A binder for this site on the dinitrogenase iron-molybdenum cofactor biosynthesis domain-containing protein from Thermoprotei faced a problem of mixed chemistry. The largely helical surface placed leucines and isoleucine among serines and charged residues, so covering its nonpolar patches also meant accommodating polar groups that would otherwise bond with water.

The target sequence was: MIAIVLTKDRMISSPVEAEEFYVVDLYERRIVSGPHKLRTRGSGLSKLGEIITKMPIYSANGIIVSRIGSEGMELAKSSGTRVFRAKGRLEDLVEEGTVGIVEITQENIDPGCPCCSFKHR

The starting binder, a 118-residue nanobody, was: QVQLVESGGGLVQPGGSLRLSCAASGFNFENTPNNWYRQVPGQGLEWVTSIFEKGLSVYADSVKGRFTVSRDNPKSTVSLQMNSLKPEDTGVYYCMAAKRFNPANKHWGQGTQVTVSS

Folding the sequences together gives this model.
Amino acid sequence: MIAIVLTKDRMISSPVEAEEFYVVDLYERRIVSGPHKLRTRGSGLSKLGEIITKMPIYSANGIIVSRIGSEGMELAKSSGTRVFRAKGRLEDLVEEGTVGIVEITQENIDPGCPCCSFKHR
Amino acid sequence: QVQLVESGGGLVQPGGSLRLSCAASGFNFENTPNNWYRQVPGQGLEWVTSIFEKGLSVYADSVKGRFTVSRDNPKSTVSLQMNSLKPEDTGVYYCMAAKRFNPANKHWGQGTQVTVSS
Repeated sequence: MIAIVLTKDRMISSPVEAEEFYVVDLYERRIVSGPHKLRTRGSGLSKLGEIITKMPIYSANGIIVSRIGSEGMELAKSSGTRVFRAKGRLEDLVEEGTVGIVEITQENIDPGCPCCSFKHR
Repeated sequence: QVQLVESGGGLVQPGGSLRLSCAASGFNFENTPNNWYRQVPGQGLEWVTSIFEKGLSVYADSVKGRFTVSRDNPKSTVSLQMNSLKPEDTGVYYCMAAKRFNPANKHWGQGTQVTVSS
């Protein structure tokens, strides 16, 4: 599976913090290309919008972020984009056994989840 | 069959307004988010705004405060009110719908041209 990972300083990041992105092949365990600079410097939503429009260029159908808010999650869903959560260094995605990657789906969304906008309400 | 048809594009002076419409058919519109994208000359495809099935809307930074998206579920339409238009808003505007978490099921309209120039 080809995914776009959002990064800052080669660390997996949230959309709002992201400055660059890389293209990774999770089945082949390799970095396909990058770093690619985000043109957008504004909100996380605008950065996520940029990534979604670029996904076809790289044959990507998913994104990898360290966290994502509820509006970002809804935007990804509305475009049919799969969302994965992972924490750590970019290299941890391709090194054997170094990071857990969790797909966020409608069934996995939990109000108490740190990657959700709602918490303790 | 799923169909999305945009209308309302045209030529307008800077500072002007336009209202785009997207007519949808062939799917459960009221339970499906709707998205506006634009093809900007020389810059490729750009996300503009999305409106979710329960009415929450989100906007790209470049249009926030100037554009307003709305939906009319009984008429299966989405409207995009564009105010304070700039030459940078020039492009072909597309309506898009997709099922959540299913990227293979994206449906695009054919687009409507918006031109903002003196």

All complexes described here were modelled, and all binding outcomes were computed rather than measured. Residues were numbered sequentially along each chain, without an antibody numbering scheme.

In the starting model, the nanobody used both its framework and its three complementarity-determining loops (CDRs). Framework residues Tyr37 and Leu45 rested against target Thr53, while Trp47 covered target Leu45, Gly49 and Leu75. The loops gathered around the target helix bearing Glu74, Ser78 and Ser79. A script chose the swaps, and each variant was compared with the parent sequence, the best design at that point, which it replaced only if predicted to bind better.

With the starting sequence as the baseline, F52Y sharply lowered predicted affinity. Phe52, in the binder's CDR2, had lain against target Glu74, Leu75 and Ser78, whereas the variant could not be placed reliably on the target. Tyrosine adds only a hydroxyl, which suggested that this spot lacked the room or the hydrogen-bonding partner for one.

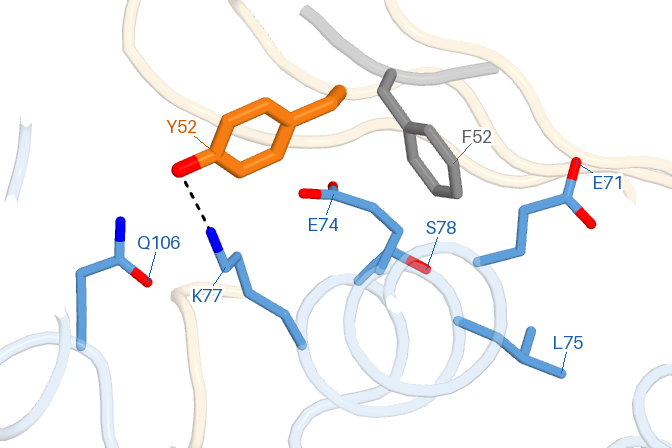
F52Y is shown with the old side chain in gray, the new one in orange, and target residues including Glu74, Leu75 and Ser78 in blue. Throughout, dashed lines are the polar contacts of just the one model drawn; some don't hold up in repeat predictions, and the text doesn't count them.

The CDR3 swap F101S left predicted binding about the same and was not kept. Phe101 had touched target Met73, Lys77 and Thr105, while serine made no lasting contact. Binder Ala98 and Arg100 also lost some packing, and Lys106 gained some against target Ser79. The ring's contacts were apparently dispensable or offset by this adjustment.

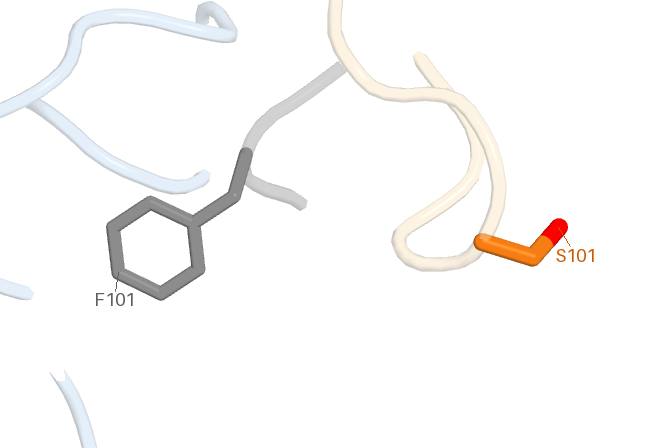
F101S is shown with the old binder laid onto the new pose and no target residue close enough to draw.

For F52Y with R100L, the prediction was far worse binding. Leucine could not form the salt bridge that Arg100 of CDR3 had made with target Glu74, and no dependable binding arrangement emerged. Because F52Y had been so damaging alone, the leucine's own cost remained unknown.

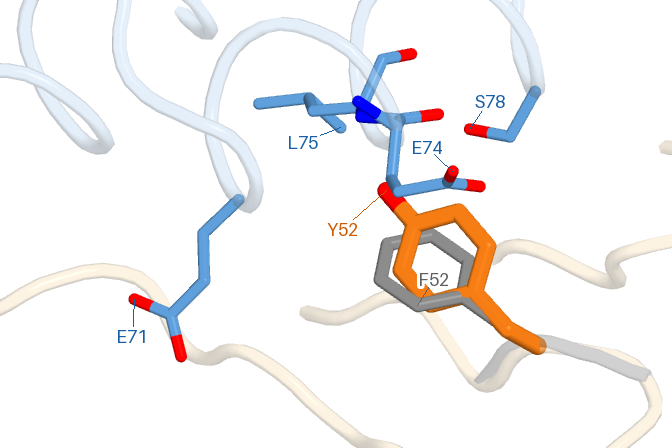
F52Y is shown near target Glu71, Glu74, Leu75 and Ser78, with the variant laid onto the parent's pose.

The variant combining L56F and K99N was classed as affinity-reducing in the computation. Binder Leu56 (CDR2) had only grazed target Glu71, and Lys99 (CDR3) had only grazed target Lys77 and Gly80. The variant's placement was uncertain, and such marginal contacts did not explain the loss.

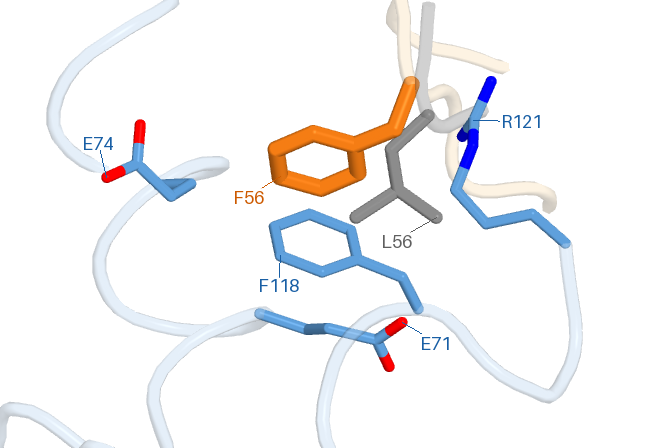
L56F is shown with target Glu71, Glu74, Phe118 and Arg121.

Relative to the parent sequence, K106S greatly lowered predicted affinity. Lys106 of CDR3 had donated a hydrogen bond to the backbone of target Ser79, and the variant had no well-defined position on the target. Serine was probably too short to span the same distance.

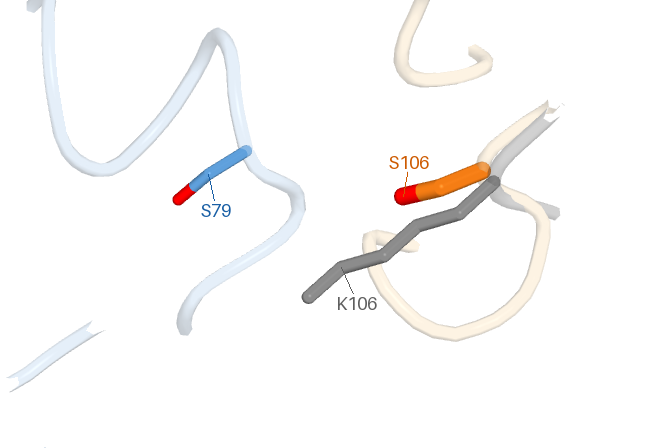
K106S is shown beside target Ser79, with the variant laid onto the parent's pose.

The swap R100Y hurt predicted binding. Binder Arg100 had paired with target Glu74 while lying against the like-charged Lys77, and with tyrosine no convincing complex was found. Losing the salt bridge may have outweighed any relief from repulsion.

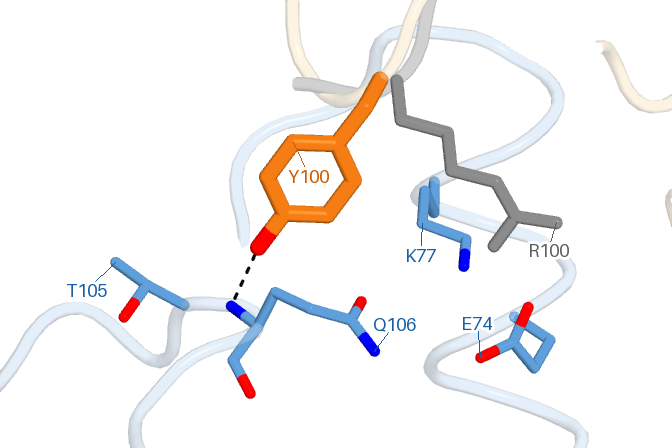
R100Y is shown with target Glu74, Lys77, Thr105 and Gln106.

For K54S, in CDR2, the prediction was better binding, and this variant became the parent sequence. Neither lysine nor serine touched the target consistently. Elsewhere, binder Arg100 no longer held its charge close to target Lys77, and binder Phe101 lost its contact with target Thr105. Reduced repulsion may have helped, but no direct contact at position 54 accounted for the gain.

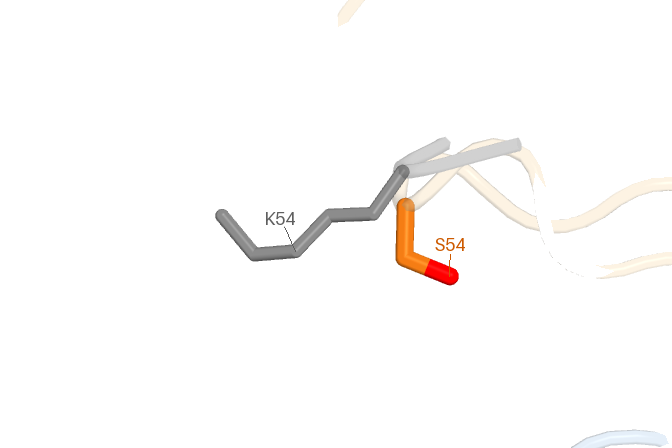
K54S is shown with no target residue near enough to draw.

Together, A104G and K106R in CDR3 were computed to enhance affinity, and both were carried forward. Position 104 made no lasting contact before or after. Arg106 kept the hydrogen bond to the backbone of target Ser79 and added one to the backbone of target Ile52. Arginine's broad guanidinium group carries several donors and is well suited to bridging carbonyl oxygens. That bridge was a plausible source of the gain, although a contribution from the more flexible glycine could not be excluded.

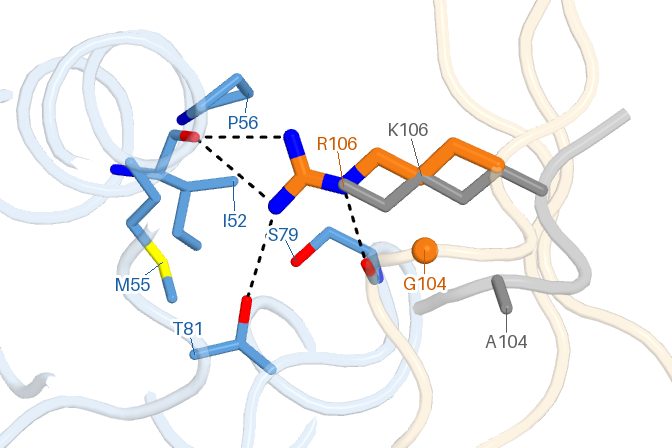
K106R and A104G are shown with target Ile52, Met55, Pro56, Ser79 and Thr81.

Against this new baseline, P33Y with R106I lowered predicted affinity severely. Pro33 of CDR1 had rested on target Ser78, and binder Arg106 had bridged the two backbone sites, but the variant yielded no trustworthy complex. An isoleucine side chain cannot donate hydrogen bonds, and tyrosine might have crowded the helix, so either swap could have been responsible.

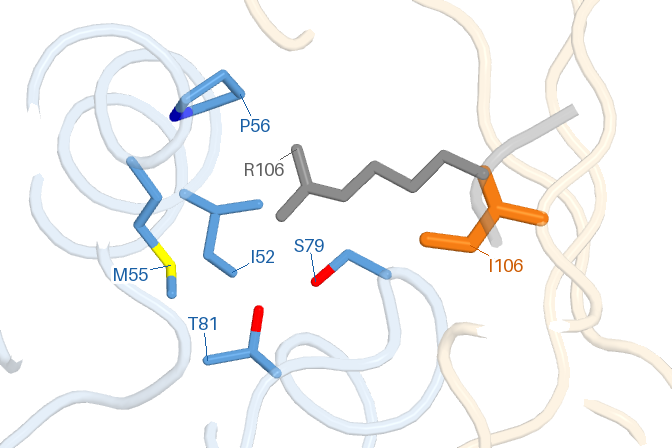
R106I is shown near target Ile52, Met55, Pro56, Ser79 and Thr81, with the variant laid onto the parent's pose.

The pair V58R and P103S badly hurt predicted binding. Val58 of CDR2 had sat against target Leu45 and Glu71, and Pro103 of CDR3 against target Asn61 and Gly80. The new contacts could not be established with confidence. A long, charged side chain may have fitted poorly beside the leucine, or the loss of proline may have loosened CDR3.

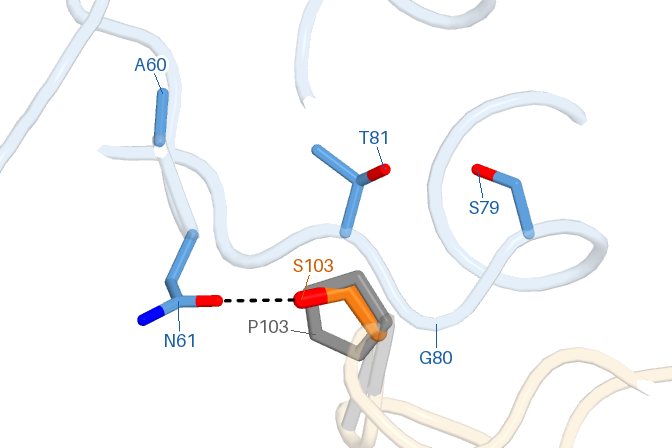
P103S is shown with target Ala60, Asn61, Ser79, Gly80 and Thr81.

For V58L alone, the computed verdict was far worse binding. Leucine retained valine's contacts with target Leu45 and Glu71 and also reached target Leu75. The backbone of binder Leu45 gained a hydrogen bond to target Thr53, and binder Asp61 settled against target Ser46, but binder Arg106 lost its bond to the backbone of target Ile52. The larger side chain may have shifted the nanobody enough to disturb that distant bond, so that additional contacts did not amount to a better fit.

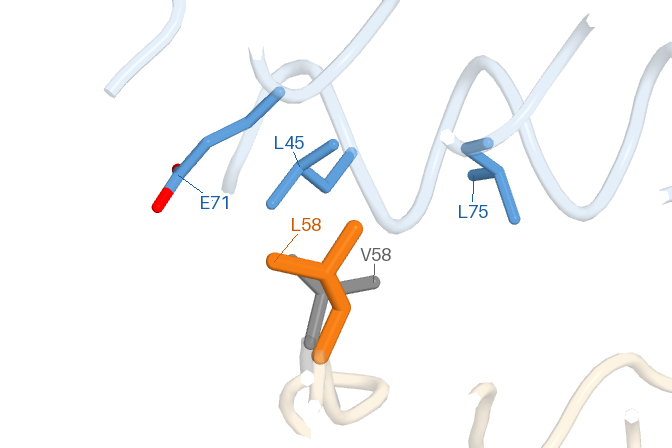
V58L is shown with target Leu45, Glu71 and Leu75.

The variant carrying F52Y and P103G was predicted to be strongly affinity-reducing. It altered both the binder ring lying on target Glu74 and Leu75 and the proline lying on target Asn61 and Gly80, and no reliable placement resulted. This agreed with the earlier tyrosine variants at position 52 and left the effect of the glycine unresolved.

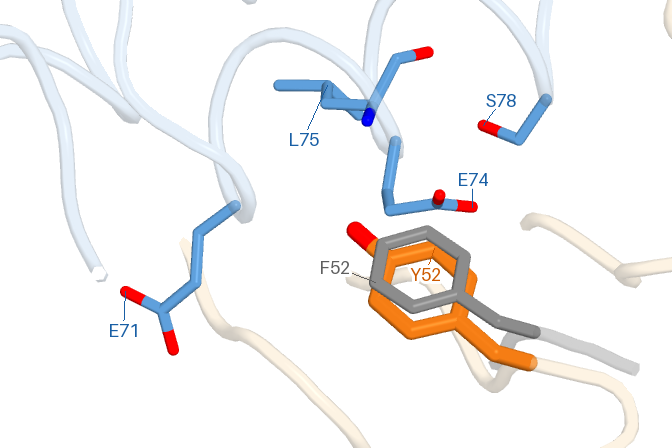
F52Y is shown with target Glu71, Glu74, Leu75 and Ser78.

Compared with the parent sequence, P33G with N102R raised predicted affinity, and both swaps were kept. Binder Gly33 only brushed target Ser78, against which proline had packed. In CDR3, Arg102 made the same backbone-to-backbone hydrogen bond with target Gly80 as asparagine had, an interaction that does not use the side chain. The contacts did not explain the gain, and neither swap could be credited separately.

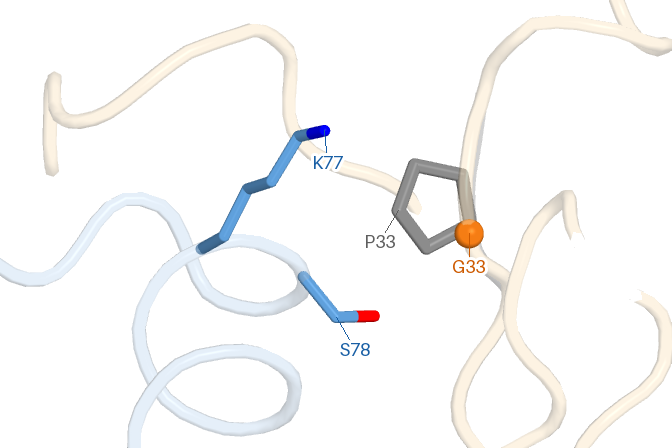
P33G is shown with target Lys77 and Ser78.

The CDR3 swap N105T weakened predicted binding. Neither residue had a persistent contact with the target. However, binder Asn35 lost its packing against target Ser78, as did binder Arg106 against target Ser79, while binder Arg100 gained a contact with target Gln106. The branched threonine may have acted indirectly by changing the shape of the loop.

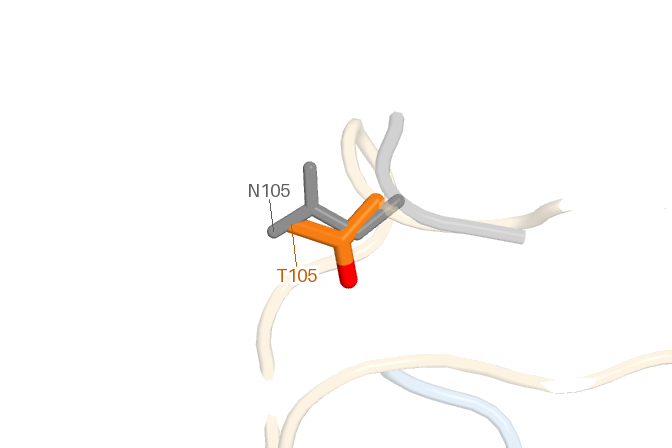
N105T is shown with no target residue close enough to draw.

For N34M, in CDR1, the prediction was better binding, and methionine entered the parent sequence. Asn34 had made only glancing contact with target Ser78, and Met34 made none that lasted. The only other change was a loss of packing between binder Arg106 and target Ser79, so the interface offered no evident reason for the improvement.

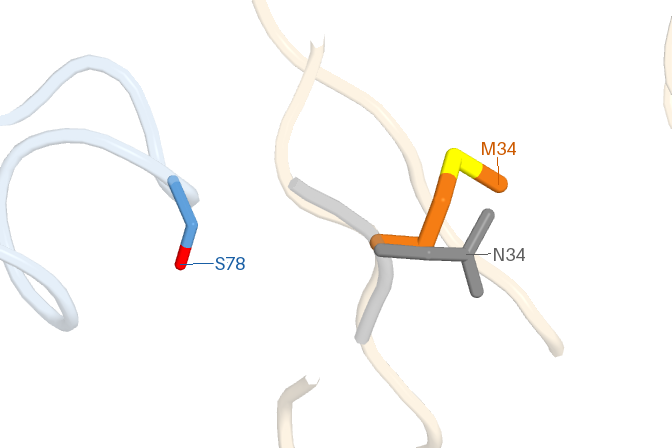
N34M is shown beside target Ser78.

The combination of R102Y and R106S was computed to reduce affinity. Binder Arg102, which by then only skimmed target Gly80, gave way to a tyrosine without a stable contact, and Ser106 reached neither target Ile52 nor Ser79. Binder Tyr37 gained a hydrogen bond to target Ser79, while binder Pro103 slipped off target Asn61. Given the earlier result with K106S, the lost backbone bonds were the likelier cause, though the two swaps were not separated.

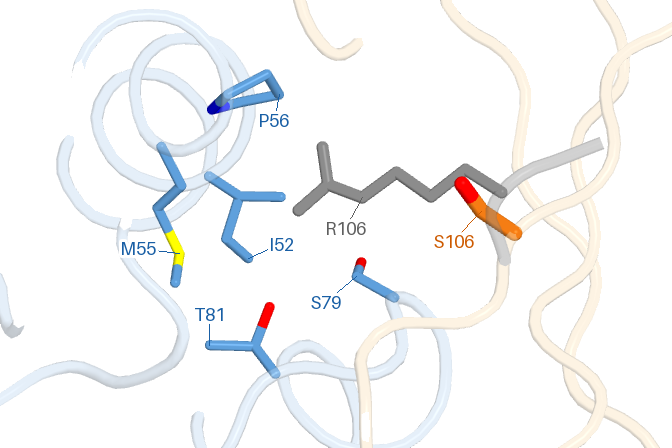
R106S is shown with target Ile52, Met55, Pro56, Ser79 and Thr81.

With the parent sequence as the baseline, F52M lowered predicted affinity. Methionine preserved the contacts with target Glu74 and Ser78 but lost the one with target Leu75, and binder Asp61 gained packing against target Ser46. A flexible chain apparently covered the leucine less well than a flat ring. Taken with the tyrosine variants, this suggested a preference for an aromatic side chain without a polar tip.

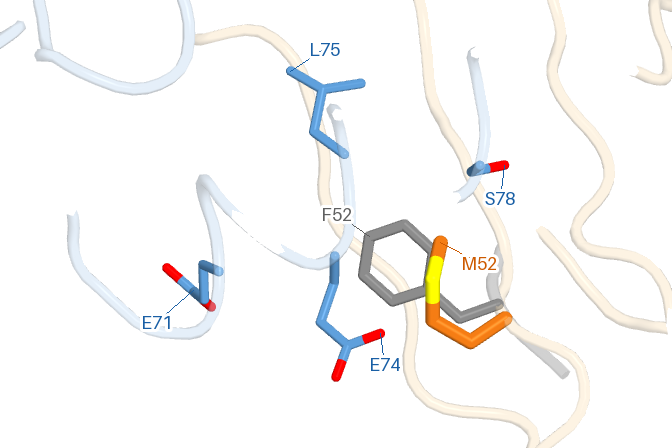
F52M is shown with target Glu71, Glu74, Leu75 and Ser78.

The swap R106D greatly harmed predicted binding. Aspartate lost both of arginine's bonds to the target backbone and merely grazed target Ser79 and Gly80, and a new hydrogen bond from binder Tyr37 to target Ser79 did not compensate. A short, negatively charged acceptor was presumably a poor partner for carbonyl oxygens, which are themselves acceptors.

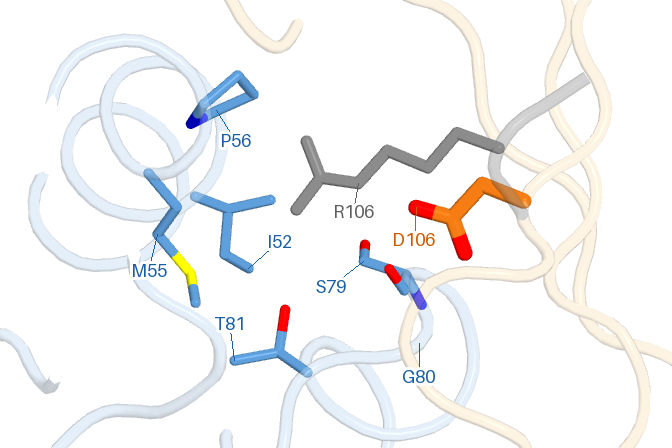
R106D is shown with target Ile52, Met55, Pro56, Ser79, Gly80 and Thr81.

For R106N, the prediction was worse binding. Asparagine still bonded to the backbone of target Ser79 but not to that of target Ile52, and binder Pro103 lost its contact with target Asn61. The amide can donate a hydrogen bond, which may explain why the penalty was milder than with aspartate, but it lacks the reach and charge of arginine.

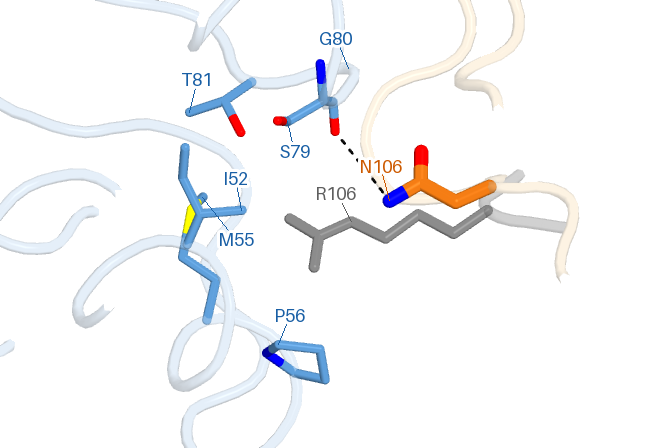
R106N is shown with target Ile52, Met55, Pro56, Ser79, Gly80 and Thr81.

The best design overall carried P33G, N34M, K54S, N102R, A104G and K106R. It was predicted to bind far better than the starting nanobody, and its interface was modelled with confidence.

Its sequence was: QVQLVESGGGLVQPGGSLRLSCAASGFNFENTGMNWYRQVPGQGLEWVTSIFESGLSVYADSVKGRFTVSRDNPKSTVSLQMNSLKPEDTGVYYCMAAKRFRPGNRHWGQGTQVTVSS

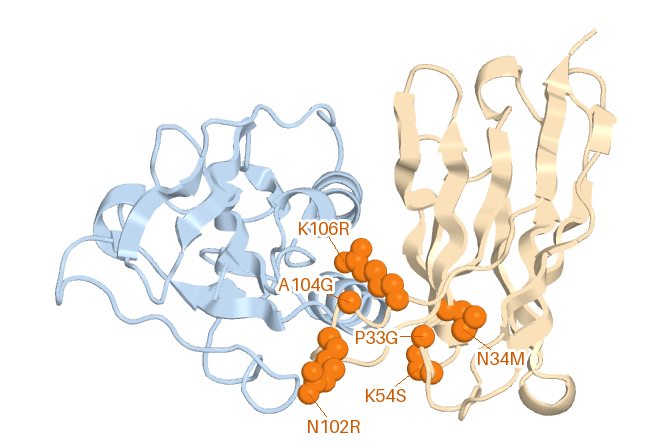
The final complex is shown with the target in pale blue, the binder in pale orange, and the side chains that differ from the start as orange spheres.

The predictions favored a long, positively charged hydrogen-bond donor at binder position 106, where arginine joined the backbones of target Ile52 and Ser79. They also favored phenylalanine at position 52, against target Glu74, Leu75 and Ser78, and a compact valine at position 58, against target Leu45 and Glu71. Arginine was preferred to tyrosine at position 100 in the starting design, although its salt bridge was absent from the final interface, where binder Glu53 paired with target Lys77.

Other contacts in the final model were never tested individually. Binder Asn35 hydrogen-bonded to target Ser78, and binder Asp61 to target Ser43 and Ser46. Further packing came from binder Tyr37 and Leu45 on target Thr53, Trp47 on target Gly49 and Leu75, Met96 and Ala98 on target Ser79, and Pro103 on target Asn61.

The predictions disfavored tyrosine or methionine at position 52, extra bulk at 58, threonine at 105, and short or acidic side chains at 106. They favored preserving the close-fitting central contacts while varying nearby loop positions, since Ser54 and Met34 each improved computed binding without any lasting contact of their own.